The starting design was a nanobody (VHH) of 126 residues, modelled against a JAB1/MPN/MOV34 metalloenzyme domain-containing protein from a Thermoproteota archaeon. All structures and binding outcomes described here were predicted by computation, with no experimental measurements behind them. Residues are numbered sequentially along each chain, rather than by an antibody scheme.

Target sequence: MSLDEVLSIEIPKEQMESLLEESRKSSEEIEALLFGKFEGRRAVVTSVKMLKYSERSSSHFLINPFFLSKSLLEADEIGLELVGIFHSHPAPPRPSVLDLKFMELNPVVWVIADSTKMEVKAYFWLEAP

Starting nanobody: EVQLLESGGGLVQAGDSLRLSCAASGRTISDYAMGWFRQAPGKEREFVAAIFSSIGSTYYADSVKGRFTISRDNAKNTVYLQMNSLKPEDTAIYYCAAINLYRLEINGNPDGNGYWGQGTQVTVSS

This is the structural model for those sequences.
Amino acid sequence: MSLDEVLSIEIPKEQMESLLEESRKSSEEIEALLFGKFEGRRAVVTSVKMLKYSERSSSHFLINPFFLSKSLLEADEIGLELVGIFHSHPAPPRPSVLDLKFMELNPVVWVIADSTKMEVKAYFWLEAP
Amino acid sequence: EVQLLESGGGLVQAGDSLRLSCAASGRTISDYAMGWFRQAPGKEREFVAAIFSSIGSTYYADSVKGRFTISRDNAKNTVYLQMNSLKPEDTAIYYCAAINLYRLEINGNPDGNGYWGQGTQVTVSS
């Protein structure tokens, strides 16, 4: 599948609203794994796994590598794949310099939210032209 | 496609209350997160309030919290903003928005993720 062919990401209402609600409540940035399938030019999310603080990296990784590996194996067992990552911060919904580095390492759809304004954008990292 | 028409704006005195309405047509608002934004002259458009579709949670900018209340009536396909204890700083054009938080275009313009009304003027005199 060519990643530059994906045009949109679809997220279930209740799960998206829960992510945004948690983003507003939390004093920390929140992360979530977005599992589903690519259907043509759409990333269709069917399962959302919000990361608890202990499941987030305490080092140079956005997501704890052990937890990520386990989650990917569990999703594969039920026929789902990682189609996106949700990330929030109290700033305009644009990738930070550090976010861009993580996007390169995790070439999926990135859904970035401004936790203070309920503003959300989707991004996909592409190699330089 | 959603068409939004705001109404209920006007000129009021500080301390007064005002209720804005946003009538939607084309599609049901139950499919969107609904919000109110405002823009004062020479300033960027700013978030005022939002109400989610599924869980019904409401959110407010700090500057209006405790004074403004957003609500929705899905049967009438309408969203409201009750504005109490109005201040001169609340003077702005108020825009209703239907925001598609559930299908996002990749690398899309943030302003292109939803539908906007044409706005209604609220002027609060001291």

The nanobody met the target along a helix and the strands beside it. CDR1 reached the target's K13, while CDR2 lay against E17, L20, E21 and R24 of the helix and M118 of a nearby loop. CDR3 ran alongside the target's chain much like an added strand, with its Y102, L104, I106 and N107 making backbone hydrogen bonds to the target's I11, I9, L7 and A122, respectively. Each candidate was made by editing the running best, initially this design, and was compared with it.

The first candidate carried S53T in CDR2, where the serine had a backbone hydrogen bond with the target's E17. Predicted binding was essentially unchanged, and the starting design remained the running best. T53 kept the same bond. Threonine is serine with an added methyl group, and that group apparently found nothing useful to touch.

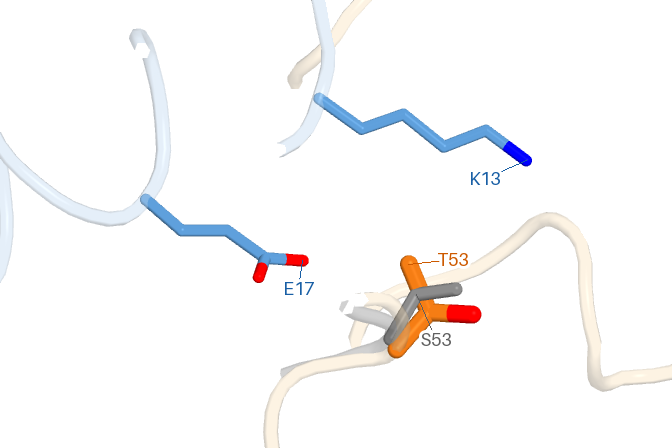
S53T near the target's K13 and E17, with the old side chain in gray, the new one in orange and target residues in blue. In every panel, a dashed line is a polar contact in that particular model; the description keeps to bonds found in a majority of the models.

Next came N100D, at a CDR3 asparagine that had no lasting contact with the target. The edit was predicted to strengthen binding, and this candidate became the running best. D100 made no lasting contact either, so the interface did not explain the gain. An effect on the loop's shape or the nanobody's overall charge was possible, but neither was demonstrated.

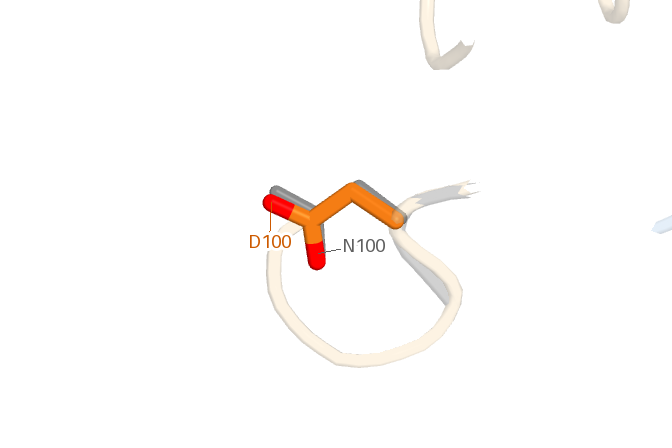
N100D, with no target residue close enough to be drawn.

Y59W replaced a CDR2 tyrosine that, in the running best, hydrogen-bonded to the target's E21 and rested against R24. This edit was expected to help and was carried forward with N100D. W59 gave up the hydrogen bond but lay against the target's L20, R24 and K117. Arginine and lysine have long hydrocarbon stems beneath their charged tips, and the broader indole ring probably gained by covering these together with the leucine.

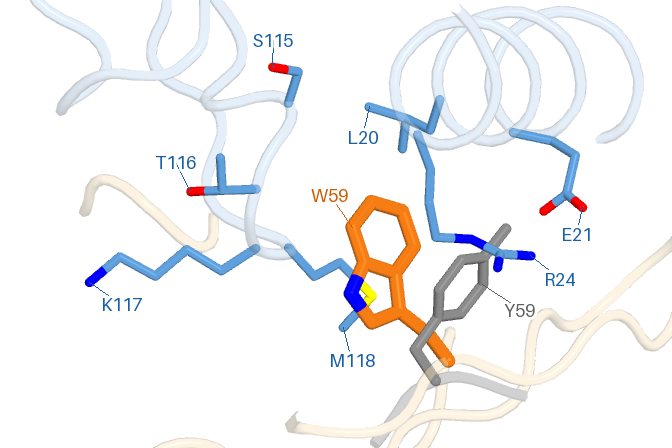
Y59W among the target's L20, E21, R24, K117 and M118.

In CDR3, D111F exchanged an aspartate with no persistent target contact for a phenylalanine. It made little difference to predicted binding and was set aside. F111 did reach the target's E119, but a ring lying against a charged side chain may bury too little nonpolar surface to matter by itself.

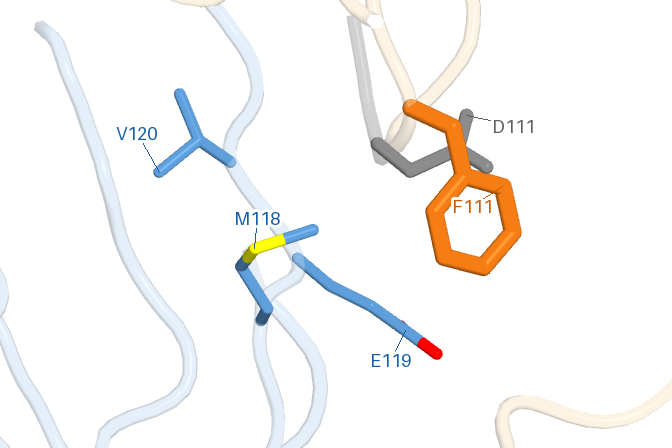
D111F beside the target's M118, E119 and V120.

The following candidate combined F52L in CDR2 with Y102W in CDR3. The nanobody's F52 had touched the target's E17, L20 and M118. Its Y102 had lain against K13, M16 and E17, with a hydrogen bond to E17 as well as the backbone bond to I11. Together the edits were predicted to leave binding about where it was, and neither was kept.

L52 still touched E17 and L20, whereas W102 retained only the backbone bond and the contact with K13. Elsewhere, the nanobody's A33 and F47 reached the target's M118 and K117, and its S57 formed a hydrogen bond to E21, while its D31 and S54 lost their hold on K13. Gains and losses may have cancelled, though the share of each edit could not be separated.

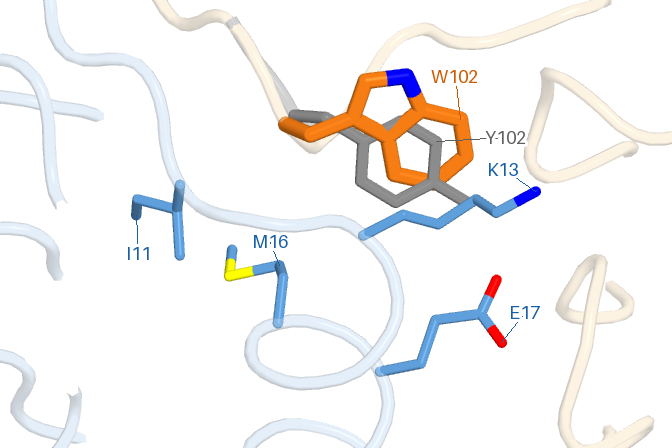
Y102W, one of the two edits, with the target's I11, K13, M16 and E17.

L104Q and I106G were then made together in CDR3. Besides their backbone bonds, both original residues had nonpolar contacts with the target: L104 with I9, V111 and A122, and I106 with V6, L7, S8, V109, A122, Y123 and F124. The pair was predicted to weaken binding greatly and was discarded.

Both positions kept their backbone bonds, but Q104 no longer reached V111, and G106 had no side chain to fill the space left by isoleucine. The nanobody's N107 also lost its backbone bond to the target's A122. New contacts from the nanobody's F47 and L101 did not make up the difference. The likely cause was the loss of nonpolar burial, perhaps compounded by glycine's flexibility, although either edit could have contributed.

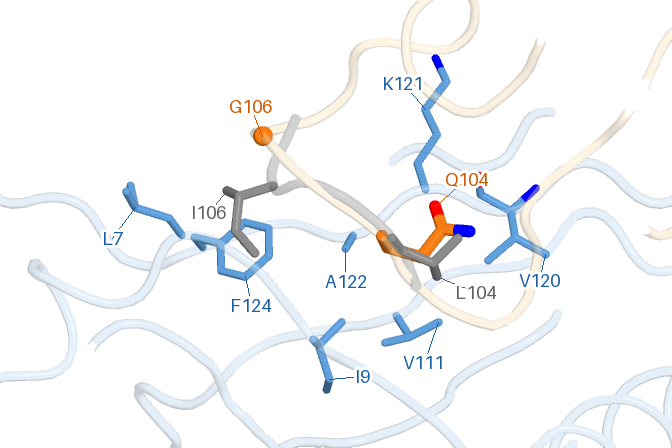
L104Q and I106G against the target's L7, I9, V111, A122 and F124.

Another candidate carried L104I alone, again replacing the leucine that touched the target's I9, V111 and A122. The edit was expected neither to help nor to hurt, and the running best stood. I104 preserved the backbone bond to I9, but its side chain touched only A122, and the nanobody's R103 came near the like-charged R42 of the target. The position seemed to tolerate a differently branched nonpolar residue, even one that fitted less closely.

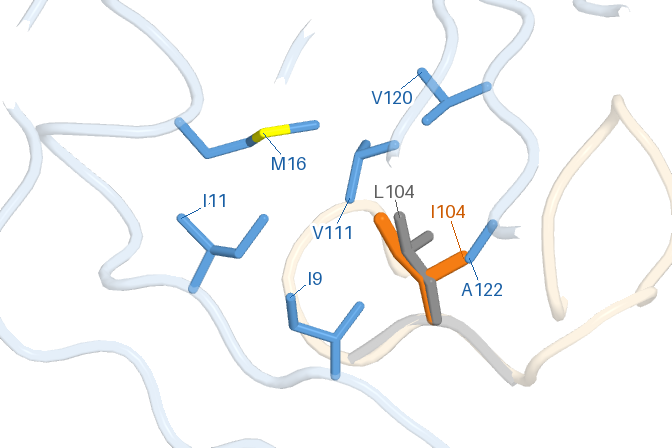
L104I with the target's I9, I11, M16, V111, V120 and A122.

S57K in CDR2 was paired with N109A in CDR3. The serine had only grazed the target's E21, and the asparagine had no regular partner on the target. No appreciable change in binding was predicted, so both edits were dropped. K57 leaned against E21 without forming a salt bridge. The nanobody's A109 and P110 gained backbone hydrogen bonds with the target's K121, its N107 bonded to the backbone of F124, and its A33 touched M118. These additions may have achieved little because a new hydrogen bond often just replaces one made with water.

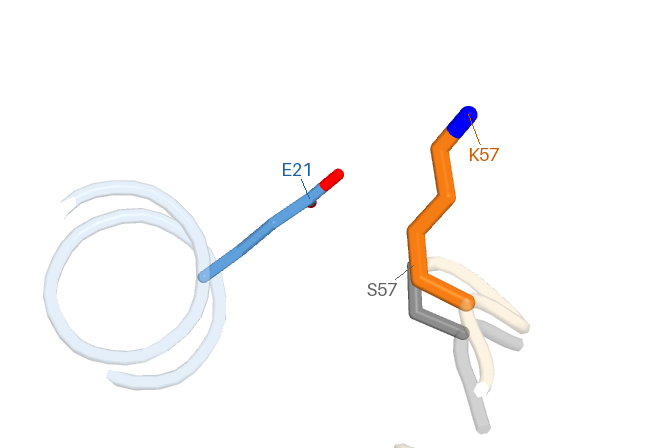
S57K, one of the two edits, next to the target's E21.

In CDR1, S30Y put a tyrosine in place of a serine that had a backbone hydrogen bond with the target's K13. Binding was predicted to stay much the same, and the serine was retained. Y30 kept the bond and added side-chain contact with K13. Covering part of one flexible surface lysine presumably offered little.

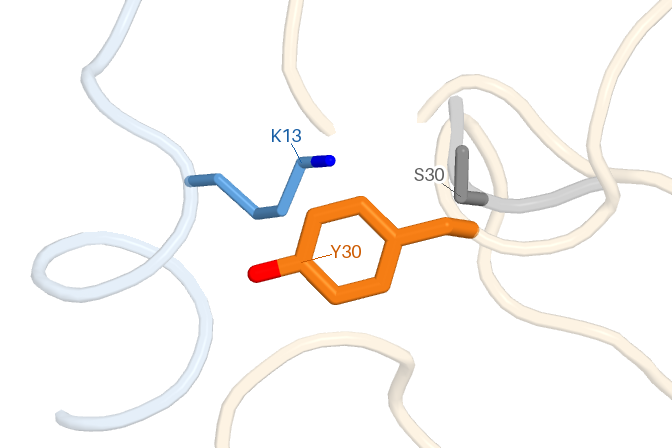
S30Y next to the target's K13.

S57L returned to the CDR2 serine that just brushed the target's E21. The predicted effect was negligible, and the running best did not change. L57 rested against E21, and the nanobody's F47 picked up a contact with the target's M118. As with lysine, a longer side chain here reached the glutamate without evident benefit, perhaps because the spot remained exposed to solvent.

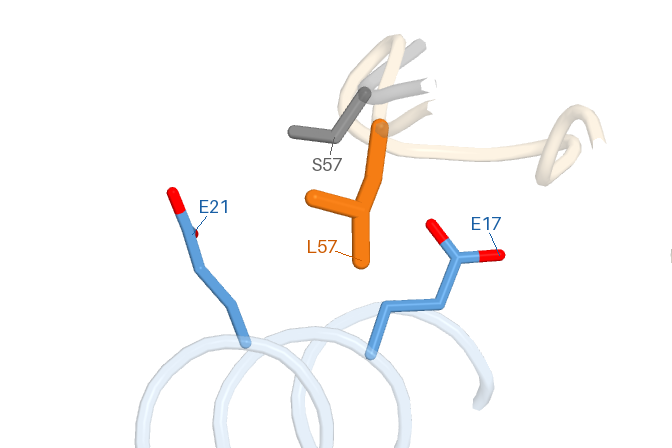
S57L near the target's E17 and E21.

The next candidate joined F52R in CDR2 to L101Y in CDR3. In the running best, F52 touched the target's E17, L20 and M118, and L101 touched M118. This combination was expected to hurt binding severely and was not carried forward.

R52 formed a salt bridge with E17 and a hydrogen bond to its backbone, but left L20 and M118. Y101 spread across the target's M16, L20, M118 and V120 and bonded to the backbone of M118. Meanwhile, the nanobody's I55 lost both its backbone bond and its side-chain contact with E17, and its S54 lost touch with K13. A charge beside the nonpolar patch, a bulkier ring within it, or both may have pushed CDR2 out of position. Attractive contacts at the edited residues were thus a poor guide to the whole interface.

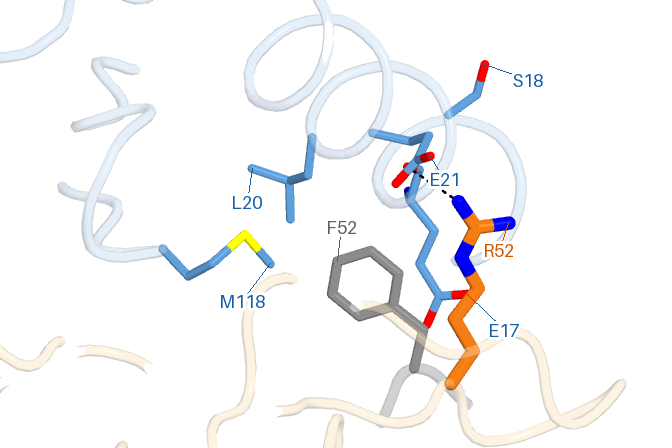
F52R, one of the two edits, with the target's E17, S18, L20, E21 and M118.

F52L and D111F were then combined, replacing the ring that touched the target's E17, L20 and M118 and the aspartate that lacked a lasting contact. The pair was predicted to strengthen binding, and both edits entered the running best alongside N100D and Y59W.

L52 kept all three of the ring's contacts, and F111 lay against the target's E119. The nanobody's A33 reached M118, and its S57 hydrogen-bonded to E21 and touched R24, although its D31 lost the salt bridge to K13 and its S54 slipped off the same lysine. The smaller leucine may have let neighbouring residues settle closer to the target. D111F alone had been neutral, but F52L was never tried alone, so the gain could have come from the leucine or from the two acting together.

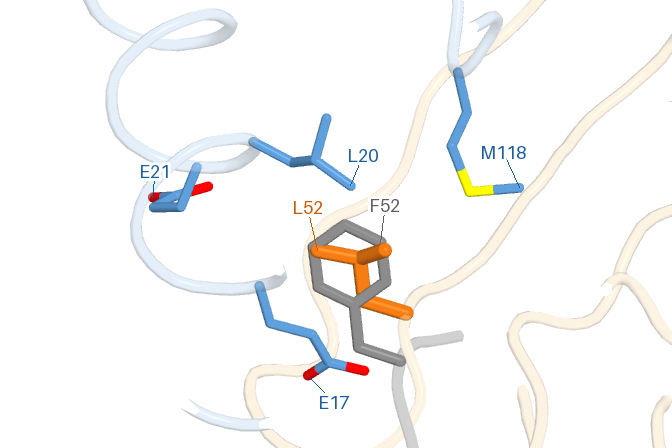
F52L, one of the two edits, with the target's E17, L20, E21 and M118.

A33T altered the CDR1 alanine that now touched the target's M118. It was predicted to weaken binding, and the alanine stayed. T33 held no steady contact with the target, and the nanobody's L52, S57 and P110 lost their contacts with L20, R24 and V120, respectively. Its F47 reached M118 and its S53 and S54 reached K13, which suggested a shift in how the nanobody sat. The branched, polar threonine probably fitted poorly where a methyl group had sufficed.

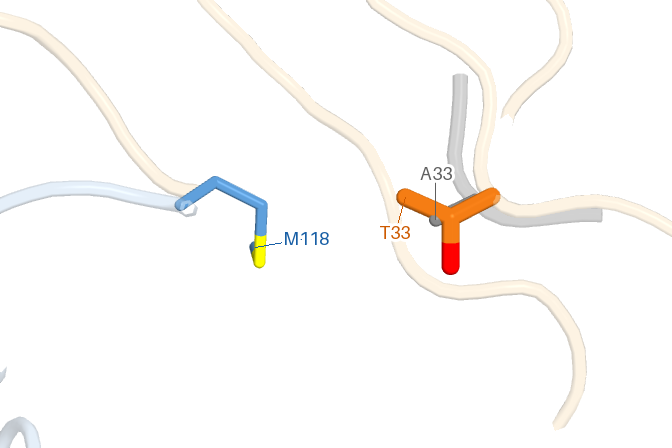
A33T beside the target's M118.

L101T and L104I were made together in CDR3, where L101 touched the target's M118 and L104 touched I9 and A122. The expectation was that these edits would hurt binding, and the running best was kept. T101 lost contact with the target, while I104 retained the backbone bond to I9 and side-chain contact with A122 only. Since L104I had been neutral in an earlier design, suspicion fell on the shorter, more polar threonine, which withdrew nonpolar cover from M118.

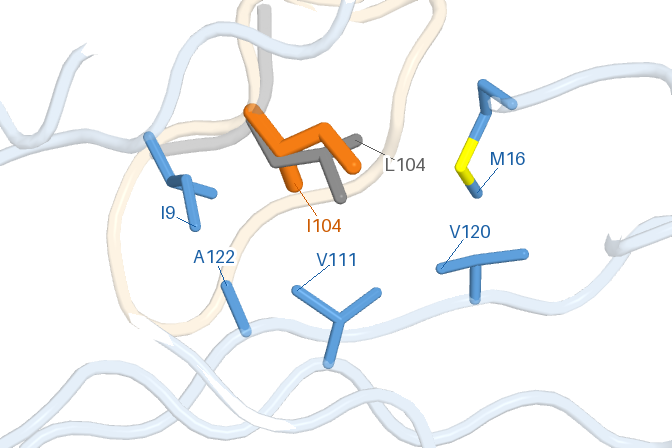
L104I, one of the two edits, with the target's I9, M16, V111, V120 and A122.

L104I was also made alone in this running best, at the same leucine touching the target's I9 and A122. Predicted binding hardly moved, and the edit was not adopted. I104 again kept the backbone bond and the contact with A122. This control pointed to L101T as the source of the preceding loss, at least when isoleucine occupied position 104.

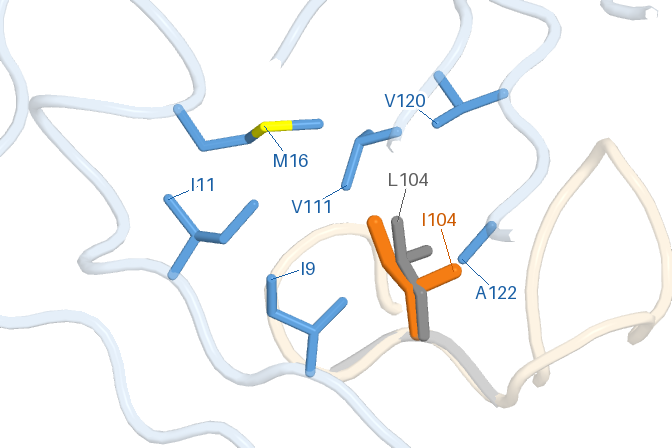
L104I alone, with the target's I9, I11, M16, V111, V120 and A122.

The best design overall carried F52L, Y59W, N100D and D111F. It was predicted to bind far more strongly than the starting design, and its interface was modelled with confidence.

Final nanobody: EVQLLESGGGLVQAGDSLRLSCAASGRTISDYAMGWFRQAPGKEREFVAAILSSIGSTWYADSVKGRFTISRDNAKNTVYLQMNSLKPEDTAIYYCAAIDLYRLEINGNPFGNGYWGQGTQVTVSS

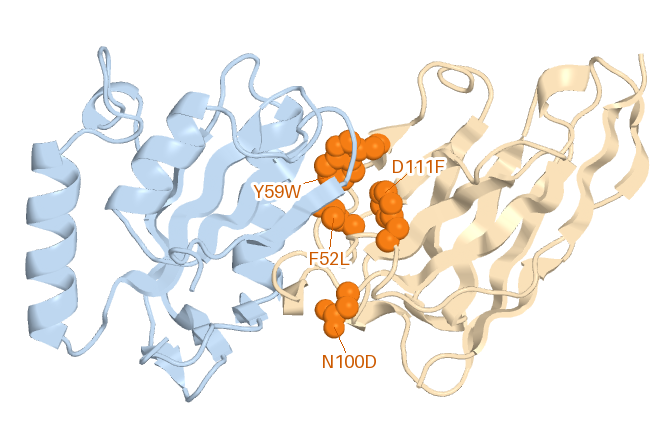
The final complex, with the target in pale blue, the nanobody in pale orange and the side chains that differ from the start as orange spheres.

For this target, the predictions favored a binder that paired its CDR3 backbone with the target's L7, I9, I11 and A122 and backed those bonds with nonpolar side chains. Leucine or isoleucine served at binder position 104, with I106 filling the space around the target's V6, L7, V109, Y123 and F124. Over the target's L20 and M118, the favored binder residues were a small A33, an aliphatic L101, a broad aromatic W59 and L52, the last adopted together with F111. The backbone bonds from binder positions 53 to 55 to the target's E17 stayed in place, as did Y102 against the helix. Aspartate was preferred to asparagine at binder position 100, for reasons the contacts did not reveal.

The larger side chains tried at binder positions 30, 53 and 57 brought no predicted benefit. The changes to avoid were threonine at 33 and probably at 101, arginine at 52 combined with tyrosine at 101, and glutamine at 104 combined with glycine at 106. Overall, the predictions favored close nonpolar cover of the target's strands and its L20 and M118 patch over extra contacts with its charged surface residues.